# Tuning an antibody Fv against acylphosphatase

The target is acylphosphatase from Acetobacteraceae: MIAKSLILTGRVQGVGFRDWMMVRARRLGLAGWVRNRRDGSLEALVAGDAPAVEELLRACRRGPPGAEVVTVTEDFAEPPVEPGFVKRPTAAVAGQG

The starting Fv, with its heavy (HC) and light (LC) chains each numbered sequentially: VH: QVQLQQPGAELVKPGASVKMSCKASGYTFTNYNMTWVKQRPGQGLEWIGDIDADYGSTNYNEKFKSKATLTVDTSSSTAYMQLRSLTSEDSAVYYCARGNNYTNPNTPLESYWGQGTSVTVSS VL: DIVLTQSPVSLAVSLGQRATISCRASESLLLNGYLFLYWYQQKPGQAPKLLIYRASNLASGIPARFSGSGSRTDFTLTIHPVEADDVATYYCQQGAKLPPTFGGGTKLEIK

Predicted starting complex, target first:
């Protein structure tokens, strides 16, 4: 059982990435969330069984059709407080606006 | 070694449909999306759409939504494109190309294309 | 759709000289801090071959005599020195906005 935070850059918004990730995360039994950030990046928290988390990370490196992922930054994180995997509202970039 | 095999040519009648294949080898098929591109002399290159080789979801150029259908068969590592209601405008070379995957920043991007299928629509 | 305009339509260059091909976009190709402009080489009867990705990065296996530069809407492919193997048509392609679109091509010949 692990939790990871992700920041994805590139053409990652406007391509159905959040829905695509939510469908995959739910099939893998993962908890967490995904959201757009105002700087154009995509942010996620992903938690669950380590092989399942790694499978989702591998898929995110390619992204859905129409995406062009340039970087994926991952760090260990605190597990989410809520069960399930959901989309969250668009967030400000680091430093809170 | 990565290869994308496409049939060389298809001769078809106006109004018919054609389904062409792109058979992948040398890599894990489900780790990459598959892109399709049309090329006519004088019209240049046009992006048709992408397909997720794992789950089959697609993203189409609006211009081709009513013309092309993209599918995959993961058991045979093969992507397919069907073109319907063929006209002379559809006579072209059609390429499949493996989509990009995130790479280490220190590793140059690799790109792989099939050699193309030449579709000729004639009455 | 973003329109890419290449110039010149064709050029002839002596072996060993510099070839310069330009691509102008109708909208900025800057997205999320990256320039989504790609250069391809295509020889007759062959698939396009990626030369340059994200404006200035050499693709795997591409010799350093190919280079790319540019900003937002104005981009350049430079070949120096030109070799006989470079006879081809060159295309720019944008990936900043769906659908991805291509320039009309520039045919390079040896003088």
């Amino acid at each position: 059982m692990i939790a990871k935070s992700l920041i994805l850059t590139g053409r990652v918004q406007g391509v159905g990435f959040r829905d695509w990730m939510m469908v995959r995360a739910r099939r893998l039994g993962l908890a967490g969330w995904v959201r757009n950030r105002r700087d154009g990046s995509l942010e996620a928290l992903v938690a669950g069984d380590a092989p399942a988390v790694e499978e989702l990370l591998r898929a995110c490196r390619r992204g859905p059709p129409g995406a062009e992922v340039v970087t994926v930054t991952e760090d260990f994180a605190e597990p989410p407080v809520e069960p399930g995997f959901v989309k969250r509202p668009t967030a400000a970039v680091a430093g809170q606006g | 070694q990565v290869q994308l095999q496409q049939p060389g040519a298809e001769l078809v009648k106006p109004g018919a449909s054609v389904k062409m294949s792109c058979k992948a080898s040398g890599y894990t098929f489900t780790n990459y999306n598959m892109t399709w591109v049309k090329q006519r002399p004088g019209q240049g290159l046009e992006w048709i759409g992408d397909i997720d080789a794992d789950y089959g979801s697609t993203n189409y150029n609006e211009k081709f939504k009513s013309k092309a259908t993209l599918t995959v068969d993961t058991s045979s590592s093969t992507a397919y494109m069907q073109l319907r209601s063929l006209t002379s405008e559809d006579s072209a070379v059609y390429y499949c190309a493996r989509g990009n995957n995130y790479t280490n920043p220190n590793t140059p991007l690799e790109s792989y294309w099939g050699q193309g299928t030449s579709v000729t629509v004639s009455s | 759709d973003i329109v890419l305009t290449q110039s010149p339509v064709s050029l002839a260059v002596s072996l060993g000289q510099r070839a310069t091909i330009s691509c102008r976009a109708s909208e900025s190709l800057l997205l999320n801090g990256y320039l989504f402009l790609y250069w391809y080489q295509q020889k007759p009867g062959q698939a396009p071959k990626l030369l340059i990705y994200r404006a200035s990065n050499l693709a795997s296996g591409i010799p350093a005599r190919f280079s790319g530069s540019g900003s937002r809407t104005d981009f350049t492919l430079t070949i120096h020195p030109v070799e006989a193997d470079d006879v081809a048509t060159y295309y720019c392609q944008q990936g900043a906005k769906l659908p991805p679109t291509f320039g009309g091509g520039t045919k390079l010949e040896i003088k």

All structures and binding effects described here are computed predictions rather than measurements.

## HC D54F + LC R54T + LC G95S

How does HC D54F + LC R54T + LC G95S look for binding? Poor; predicted binding deteriorates sharply. In the starting design, HC Asp54 forms a salt bridge with target Arg24, LC Arg54 rests against target Val70, and the LC Gly95 backbone hydrogen-bonds to target Arg11. Phenylalanine cannot keep the salt bridge, but the candidate has no reliable pose to show which mutation matters. The start remains the working design.

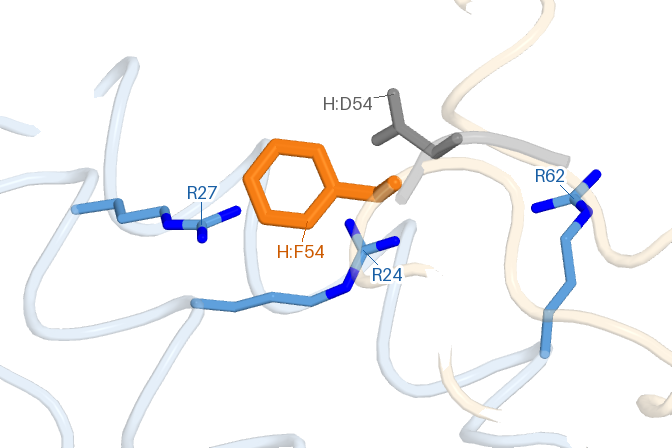
HC D54F near target Arg24, Arg27 and Arg62, with the old side chain gray, the new one orange and target residues blue. In every panel, a dashed line is a polar contact in that particular model; the description keeps to bonds found in a majority of the models.

## HC Y102F + LC G95D + LC L98Q

Does HC Y102F + LC G95D + LC L98Q make the association less stable? Yes, the modelled association becomes much less stable. HC Tyr102 shares a backbone hydrogen bond with target Arg61 and packs against it, Val70 and Thr71; phenylalanine lies against target Glu68 instead.

LC Asp95 gains a salt bridge to target Arg11 but sits near target Glu68, which may repel it. LC Gln98 trades packing on target Gly66 for a hydrogen bond to its backbone, while HC Asn59 and LC Asn32 each lose a bond to the target backbone.

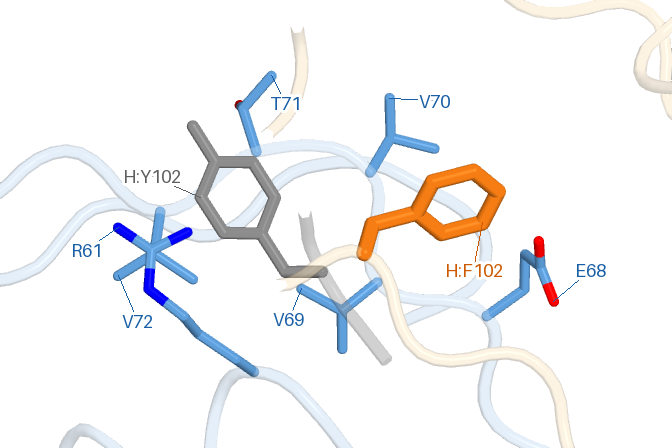
HC Y102F beside target Arg61, Glu68, Val70 and Thr71.

## LC Y34M + LC F36Y

Is the LC Y34M + LC F36Y variant going to bind worse? Yes, far worse in the prediction. Both original rings touch target Val70, and LC Phe36 also meets target Gly10 and Glu68. Losing one ring or adding a hydroxyl to the other might spoil this fit, though the new complex is too uncertain to tell.

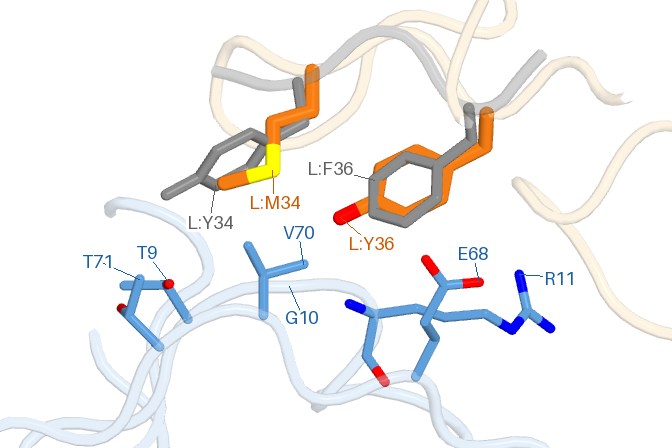
LC Y34M + LC F36Y near target Gly10, Glu68 and Val70.

## HC D50Y + LC Y34F

Is binding lost with HC D50Y + LC Y34F? Yes, predicted binding declines steeply, and no dependable pose emerges. HC Asp50 sits against target Pro65 and hydrogen-bonds to the Gly66 backbone, a close approach that tyrosine may be too large to make. LC Y34F only removes a hydroxyl from the ring on target Val70, but its effect is not isolated.

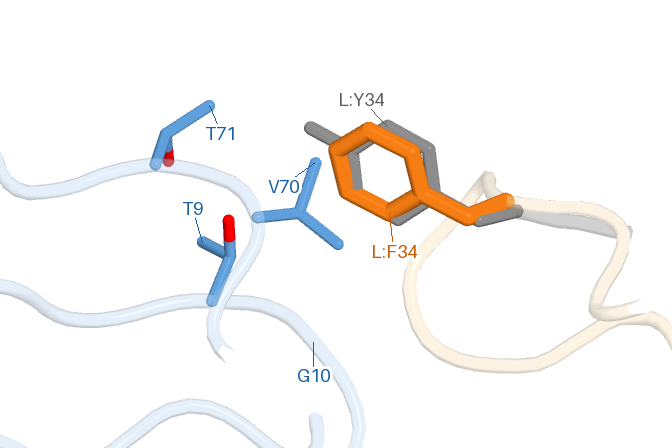
LC Y34F, laid onto the working design's pose, near target Thr9, Gly10 and Val70.

## HC I51L + HC Y102V

How does HC I51L + HC Y102V look for binding? Promising: predicted binding improves. In CDR-H3, HC Val102 keeps the backbone bond to target Arg61 and the packing on Arg61 and Val70, exchanging target Thr71 for Val69. A compact hydrophobic side chain plausibly suits these valines.

HC residue 51 only grazes target Pro65 before and after, and HC Asn33 loses its hydrogen bond to target Arg62. Both mutations enter the working design, their separate effects unknown.

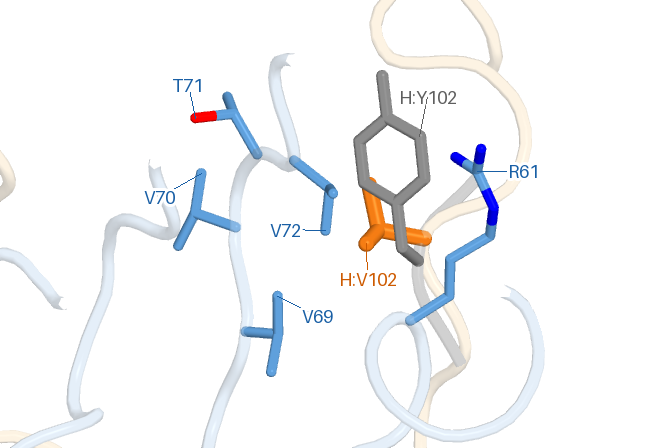
HC Y102V beside target Arg61, Val69, Val70 and Thr71.

## LC L31N + LC N32F + LC L98F

Does LC L31N + LC N32F + LC L98F destabilize the association? Yes, the computed association is far less stable. LC Asn32 hydrogen-bonds to the backbones of target Gly10 and Asp39, which a phenylalanine side chain cannot do. LC Leu31 and Leu98 normally pack against target Arg11 and Gly66, respectively. Without a trustworthy pose, any of the mutations could be responsible.

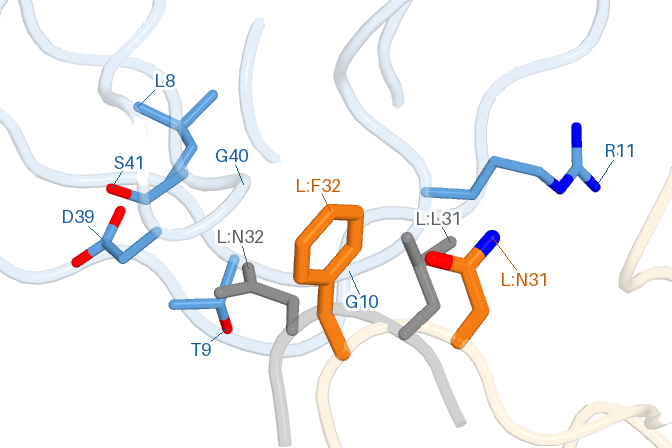
LC L31N + LC N32F near target Thr9, Gly10, Arg11 and Asp39.

## HC N100D + LC F36N

Will the HC N100D + LC F36N variant bind worse? Yes, it is expected to bind much worse. HC Asn100 hydrogen-bonds to target Glu68, so aspartate would replace a donor with a like charge. LC F36N also removes the ring covering target Gly10, Glu68 and Val70. Both costs are inferred from the old contacts, since the candidate cannot be placed reliably.

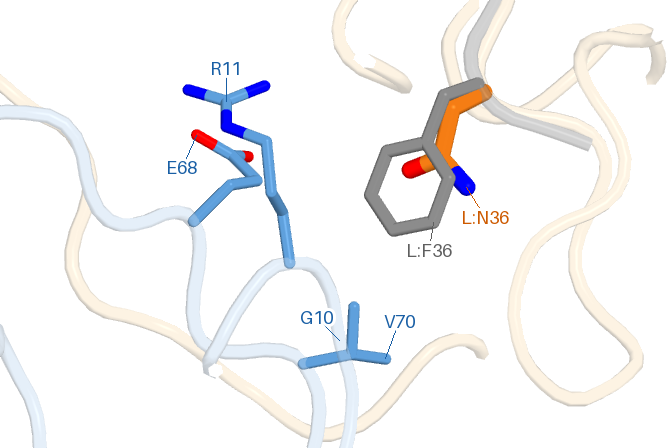
LC F36N, overlaid on the working design's pose, with target Gly10, Glu68 and Val70.

## HC V102N + LC R54N

Is binding lost with HC V102N + LC R54N? Yes, modelled binding declines. HC Asn102 only brushes target Arg61, Val69 and Val70, and the backbone bond to Arg61 disappears. LC Asn54 makes no lasting contact where arginine reached target Val70, and HC Asn101 stops packing against target Arg61. Short polar side chains seem a poor match for this largely hydrophobic patch.

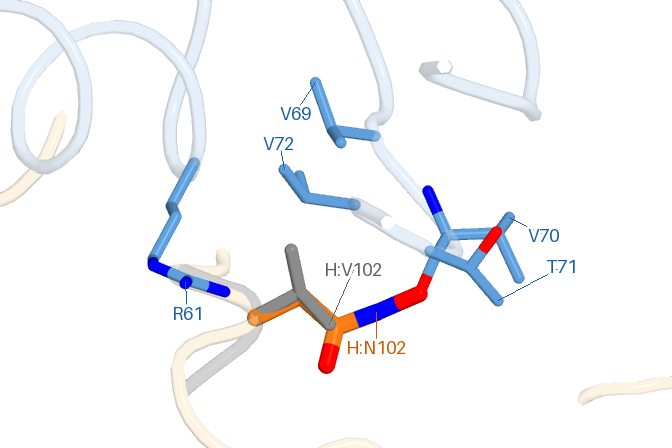
HC V102N beside target Arg61, Val69 and Val70.

## HC T58M + LC G95W

How does HC T58M + LC G95W look for binding? Poor; computed binding deteriorates greatly, leaving no credible pose. HC Thr58 hardly reaches target Pro65, whereas the LC Gly95 backbone bonds to target Arg11. A rigid indole might disturb that part of CDR-L3, although the methionine cannot be ruled out.

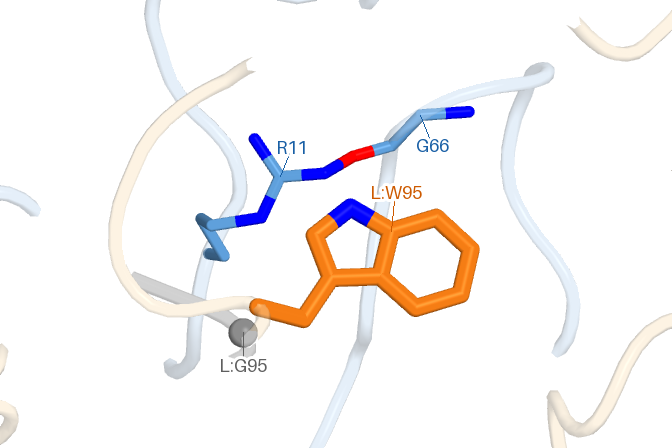
LC G95W near target Arg11 and Gly66.

## HC S57E + HC N101I

Does HC S57E + HC N101I make the association less stable? No, it is predicted to become more stable. HC Ser57 scarcely meets target Trp20 and Pro65. The longer glutamate hydrogen-bonds to Trp20, packs against Pro65 and forms a salt bridge with target Arg24, extending the acidic face of CDR-H2 toward a basic surface.

HC Ile101 leans on target Arg62 where asparagine leaned on Arg61, and HC Val102 gains contact with target Thr71. Charge pairing and packing may both help, and both mutations join the working design.

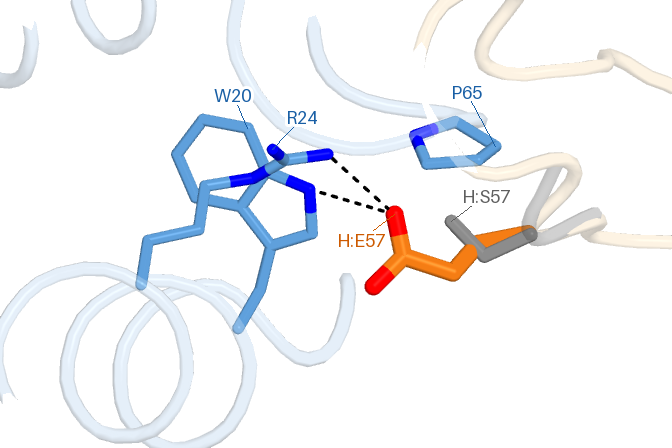
HC S57E with target Trp20, Arg24 and Pro65.

## HC D50W + LC P100L

Is the HC D50W + LC P100L variant going to bind worse? Yes, far worse by prediction, with no well-defined pose. As with tyrosine earlier, a large ring replaces HC Asp50 against target Pro65 and Gly66, which suggests limited room there. LC Pro100 has only glancing contact with target Arg11, but replacing it could reshape CDR-L3.

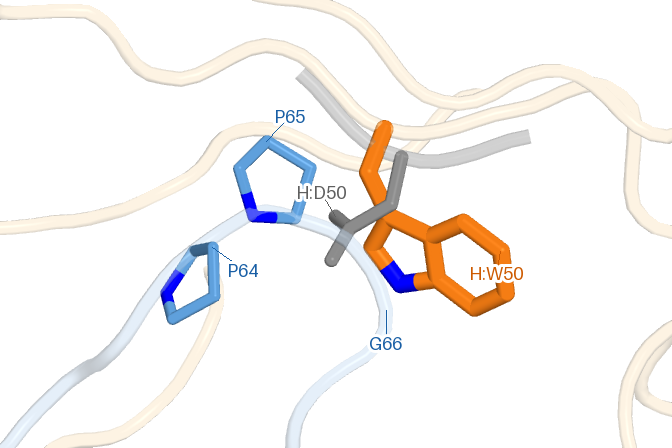
HC D50W beside target Pro64, Pro65 and Gly66.

## HC Y32S + LC Y34I + LC R54I

Is binding lost with HC Y32S + LC Y34I + LC R54I? Yes, predicted binding falls sharply. LC Ile34 still packs against target Val70, but LC Ile54 hardly reaches it. HC residue 32 stays marginal to target Arg62.

Other losses appear in CDR-H3: HC Ile101 leaves target Arg62, and HC Val102 loses its backbone bond to target Arg61 and its contact with Thr71. The replaced residues may therefore help position that loop.

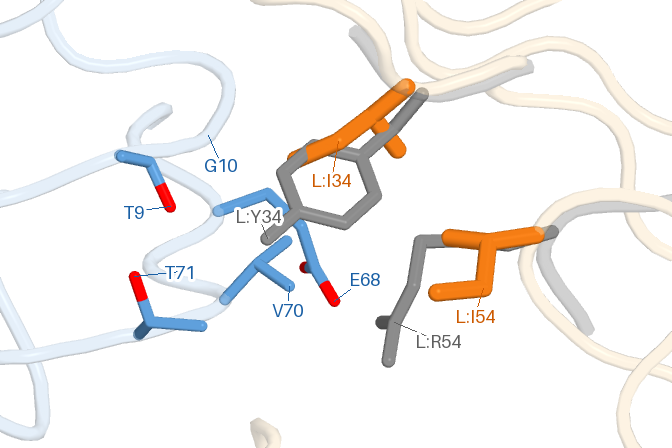
LC Y34I + LC R54I near target Thr9, Glu68 and Val70.

## LC Y34Q + LC L98N

How does LC Y34Q + LC L98N look for binding? Poor; modelled binding deteriorates severely. In the current working design, LC Leu98 touches target Arg11, Val15 and Gly66, and asparagine replaces that packing with a hydrogen bond to Arg11. LC Gln34 keeps contact with target Val70.

LC Arg54 gains a salt bridge to target Glu68, but HC Asn33 and Asn59 lose their bonds to the backbones of target Pro64 and Pro65. The new polar contacts apparently fail to compensate.

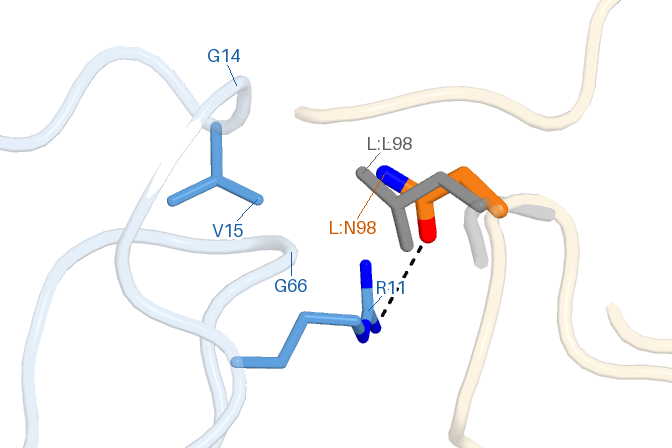
LC L98N with target Arg11, Val15 and Gly66.

## HC D54A + LC N32K

Does HC D54A + LC N32K make the association less stable? Yes, far less stable in the model, and the pose is unresolved. HC Asp54 now pairs with target Arg24 and Arg62, while lying near the like charge of target Glu55. Alanine would remove that repulsion along with the salt bridges. Lysine is probably too long to reproduce the bonds from LC Asn32 to target Gly10 and Asp39.

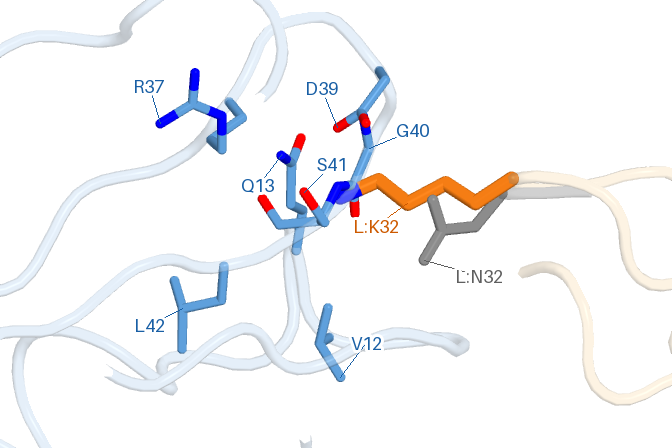
LC N32K, superimposed on the working design's pose, near target Arg37, Asp39 and Gly40.

## HC L51Q + HC D54Y

Will the HC L51Q + HC D54Y variant bind worse? Yes, it is predicted to bind much worse. HC Tyr54 hydrogen-bonds to target Glu55 but gives up the salt bridges to target Arg24 and Arg62. Nearby, HC Asp52 loses its links to target Trp20 and Arg24, although HC Tyr55 gains packing on Trp20. Weakened charge pairing is a likely cause; HC Gln51, still peripheral to target Pro65, might also unsettle CDR-H2.

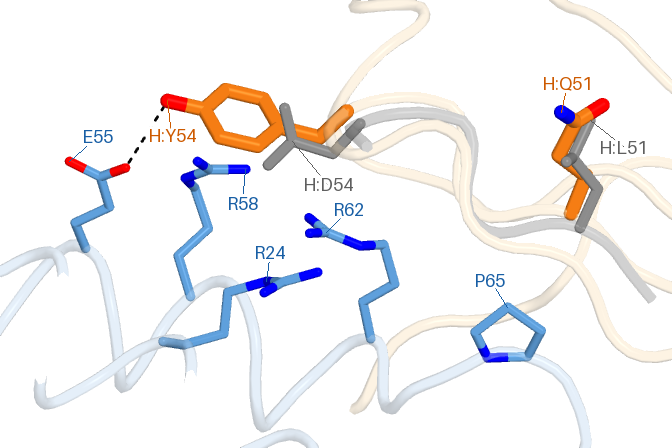
HC L51Q + HC D54Y with target Arg24, Glu55, Arg62 and Pro65.

## HC N31D + HC V102Y + LC G95R

Is binding lost with HC N31D + HC V102Y + LC G95R? No, the prediction is a gain. LC Arg95 keeps the backbone bond to target Arg11 and adds a salt bridge to target Glu68, offering the opposite charge to the earlier aspartate. HC Tyr102 returns in a new arrangement, giving up target Arg61 and Thr71 to hydrogen-bond with Glu68 and pack along Glu68, Val69 and Val70.

HC residue 31 only skims target Arg58 and Arg62 before and after, while LC Tyr34 gains a hydrogen bond to target Thr9 and packing on Thr9 and Gly10. Since replacing HC Tyr102 was part of an earlier gain, its value may depend on its neighbours. All three mutations enter the working design, and none can be credited alone.

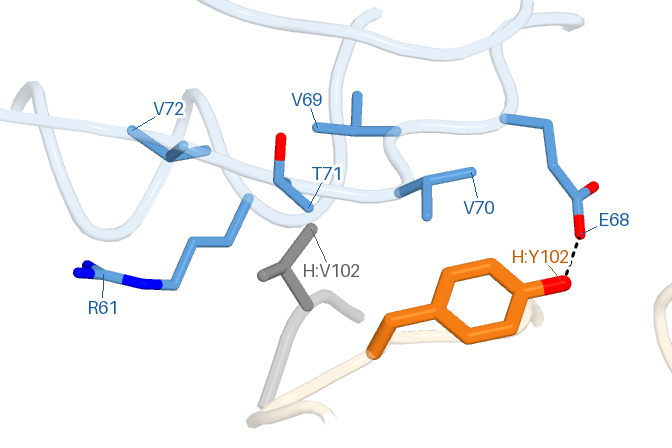
HC V102Y beside target Arg61, Glu68, Val69 and Val70.

## HC L51I + LC L98R

How does HC L51I + LC L98R look for binding? Poor; expected binding deteriorates sharply. LC Arg98 loses leucine's contact with target Gly66 and sets a positive charge against target Arg11. HC Asn33 and Asn59 again lose their bonds to target Pro64 and Pro65. Because HC L51I restores a starting residue with little target contact, repulsion is the likelier explanation. The working design is unchanged.

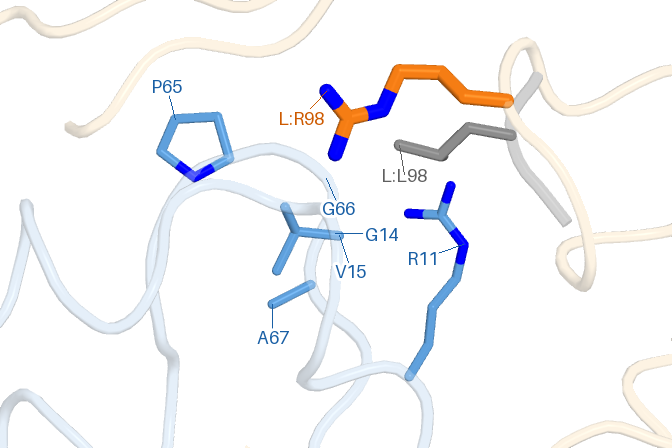
LC L98R near target Arg11, Val15, Pro65 and Gly66.

## What this target wants from a binder

The best design carries HC N31D + HC I51L + HC S57E + HC N101I + LC G95R. It has a confidently modelled interface and is predicted to bind far better than the start.

Its sequence is: VH: QVQLQQPGAELVKPGASVKMSCKASGYTFTDYNMTWVKQRPGQGLEWIGDLDADYGETNYNEKFKSKATLTVDTSSSTAYMQLRSLTSEDSAVYYCARGNIYTNPNTPLESYWGQGTSVTVSS VL: DIVLTQSPVSLAVSLGQRATISCRASESLLLNGYLFLYWYQQKPGQAPKLLIYRASNLASGIPARFSGSGSRTDFTLTIHPVEADDVATYYCQQRAKLPPTFGGGTKLEIK

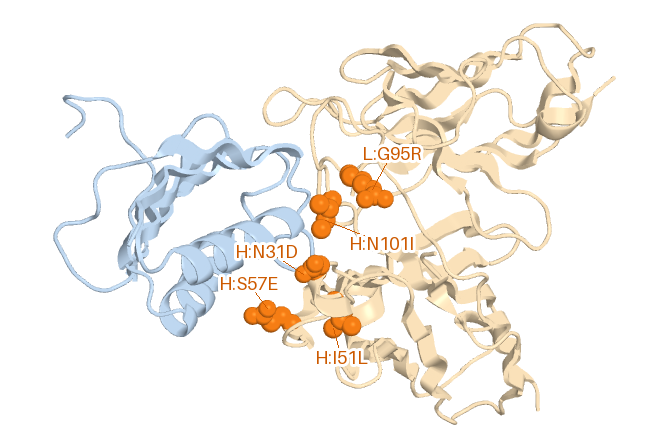
The final complex, with the target pale blue, the binder pale orange and side chains that differ from the start as orange spheres.

Every candidate combines mutations, so preferences at single positions are inferences. The predictions favor an acidic CDR-H2, with HC Asp52, Asp54 and Glu57 facing target Arg24 and Arg62. They also favor small polar residues, HC Asn33, Asp50 and Asn59, bonding to the target backbone from Gly63 to Gly66.

Around target Glu68, they favor hydrogen-bond donors and positive charge: HC Asn100 and Tyr102, and LC Tyr38 and Arg95. Packing comes from LC Tyr34, Phe36 and Arg54 around target Val70, HC Ile101 on target Arg62, and LC Leu31 and Leu98 on target Arg11. LC Asn32 holds the target backbone at Gly10 and Asp39, and HC position 102 takes valine or tyrosine according to context.

The predictions argue against large rings at HC 50, removing the acid at HC 54, replacing LC Asn32 or the CDR-L1 aromatics, and shortening LC Arg54. They favor keeping leucine at LC 98, and keeping like charges away from target Glu68 and Arg11.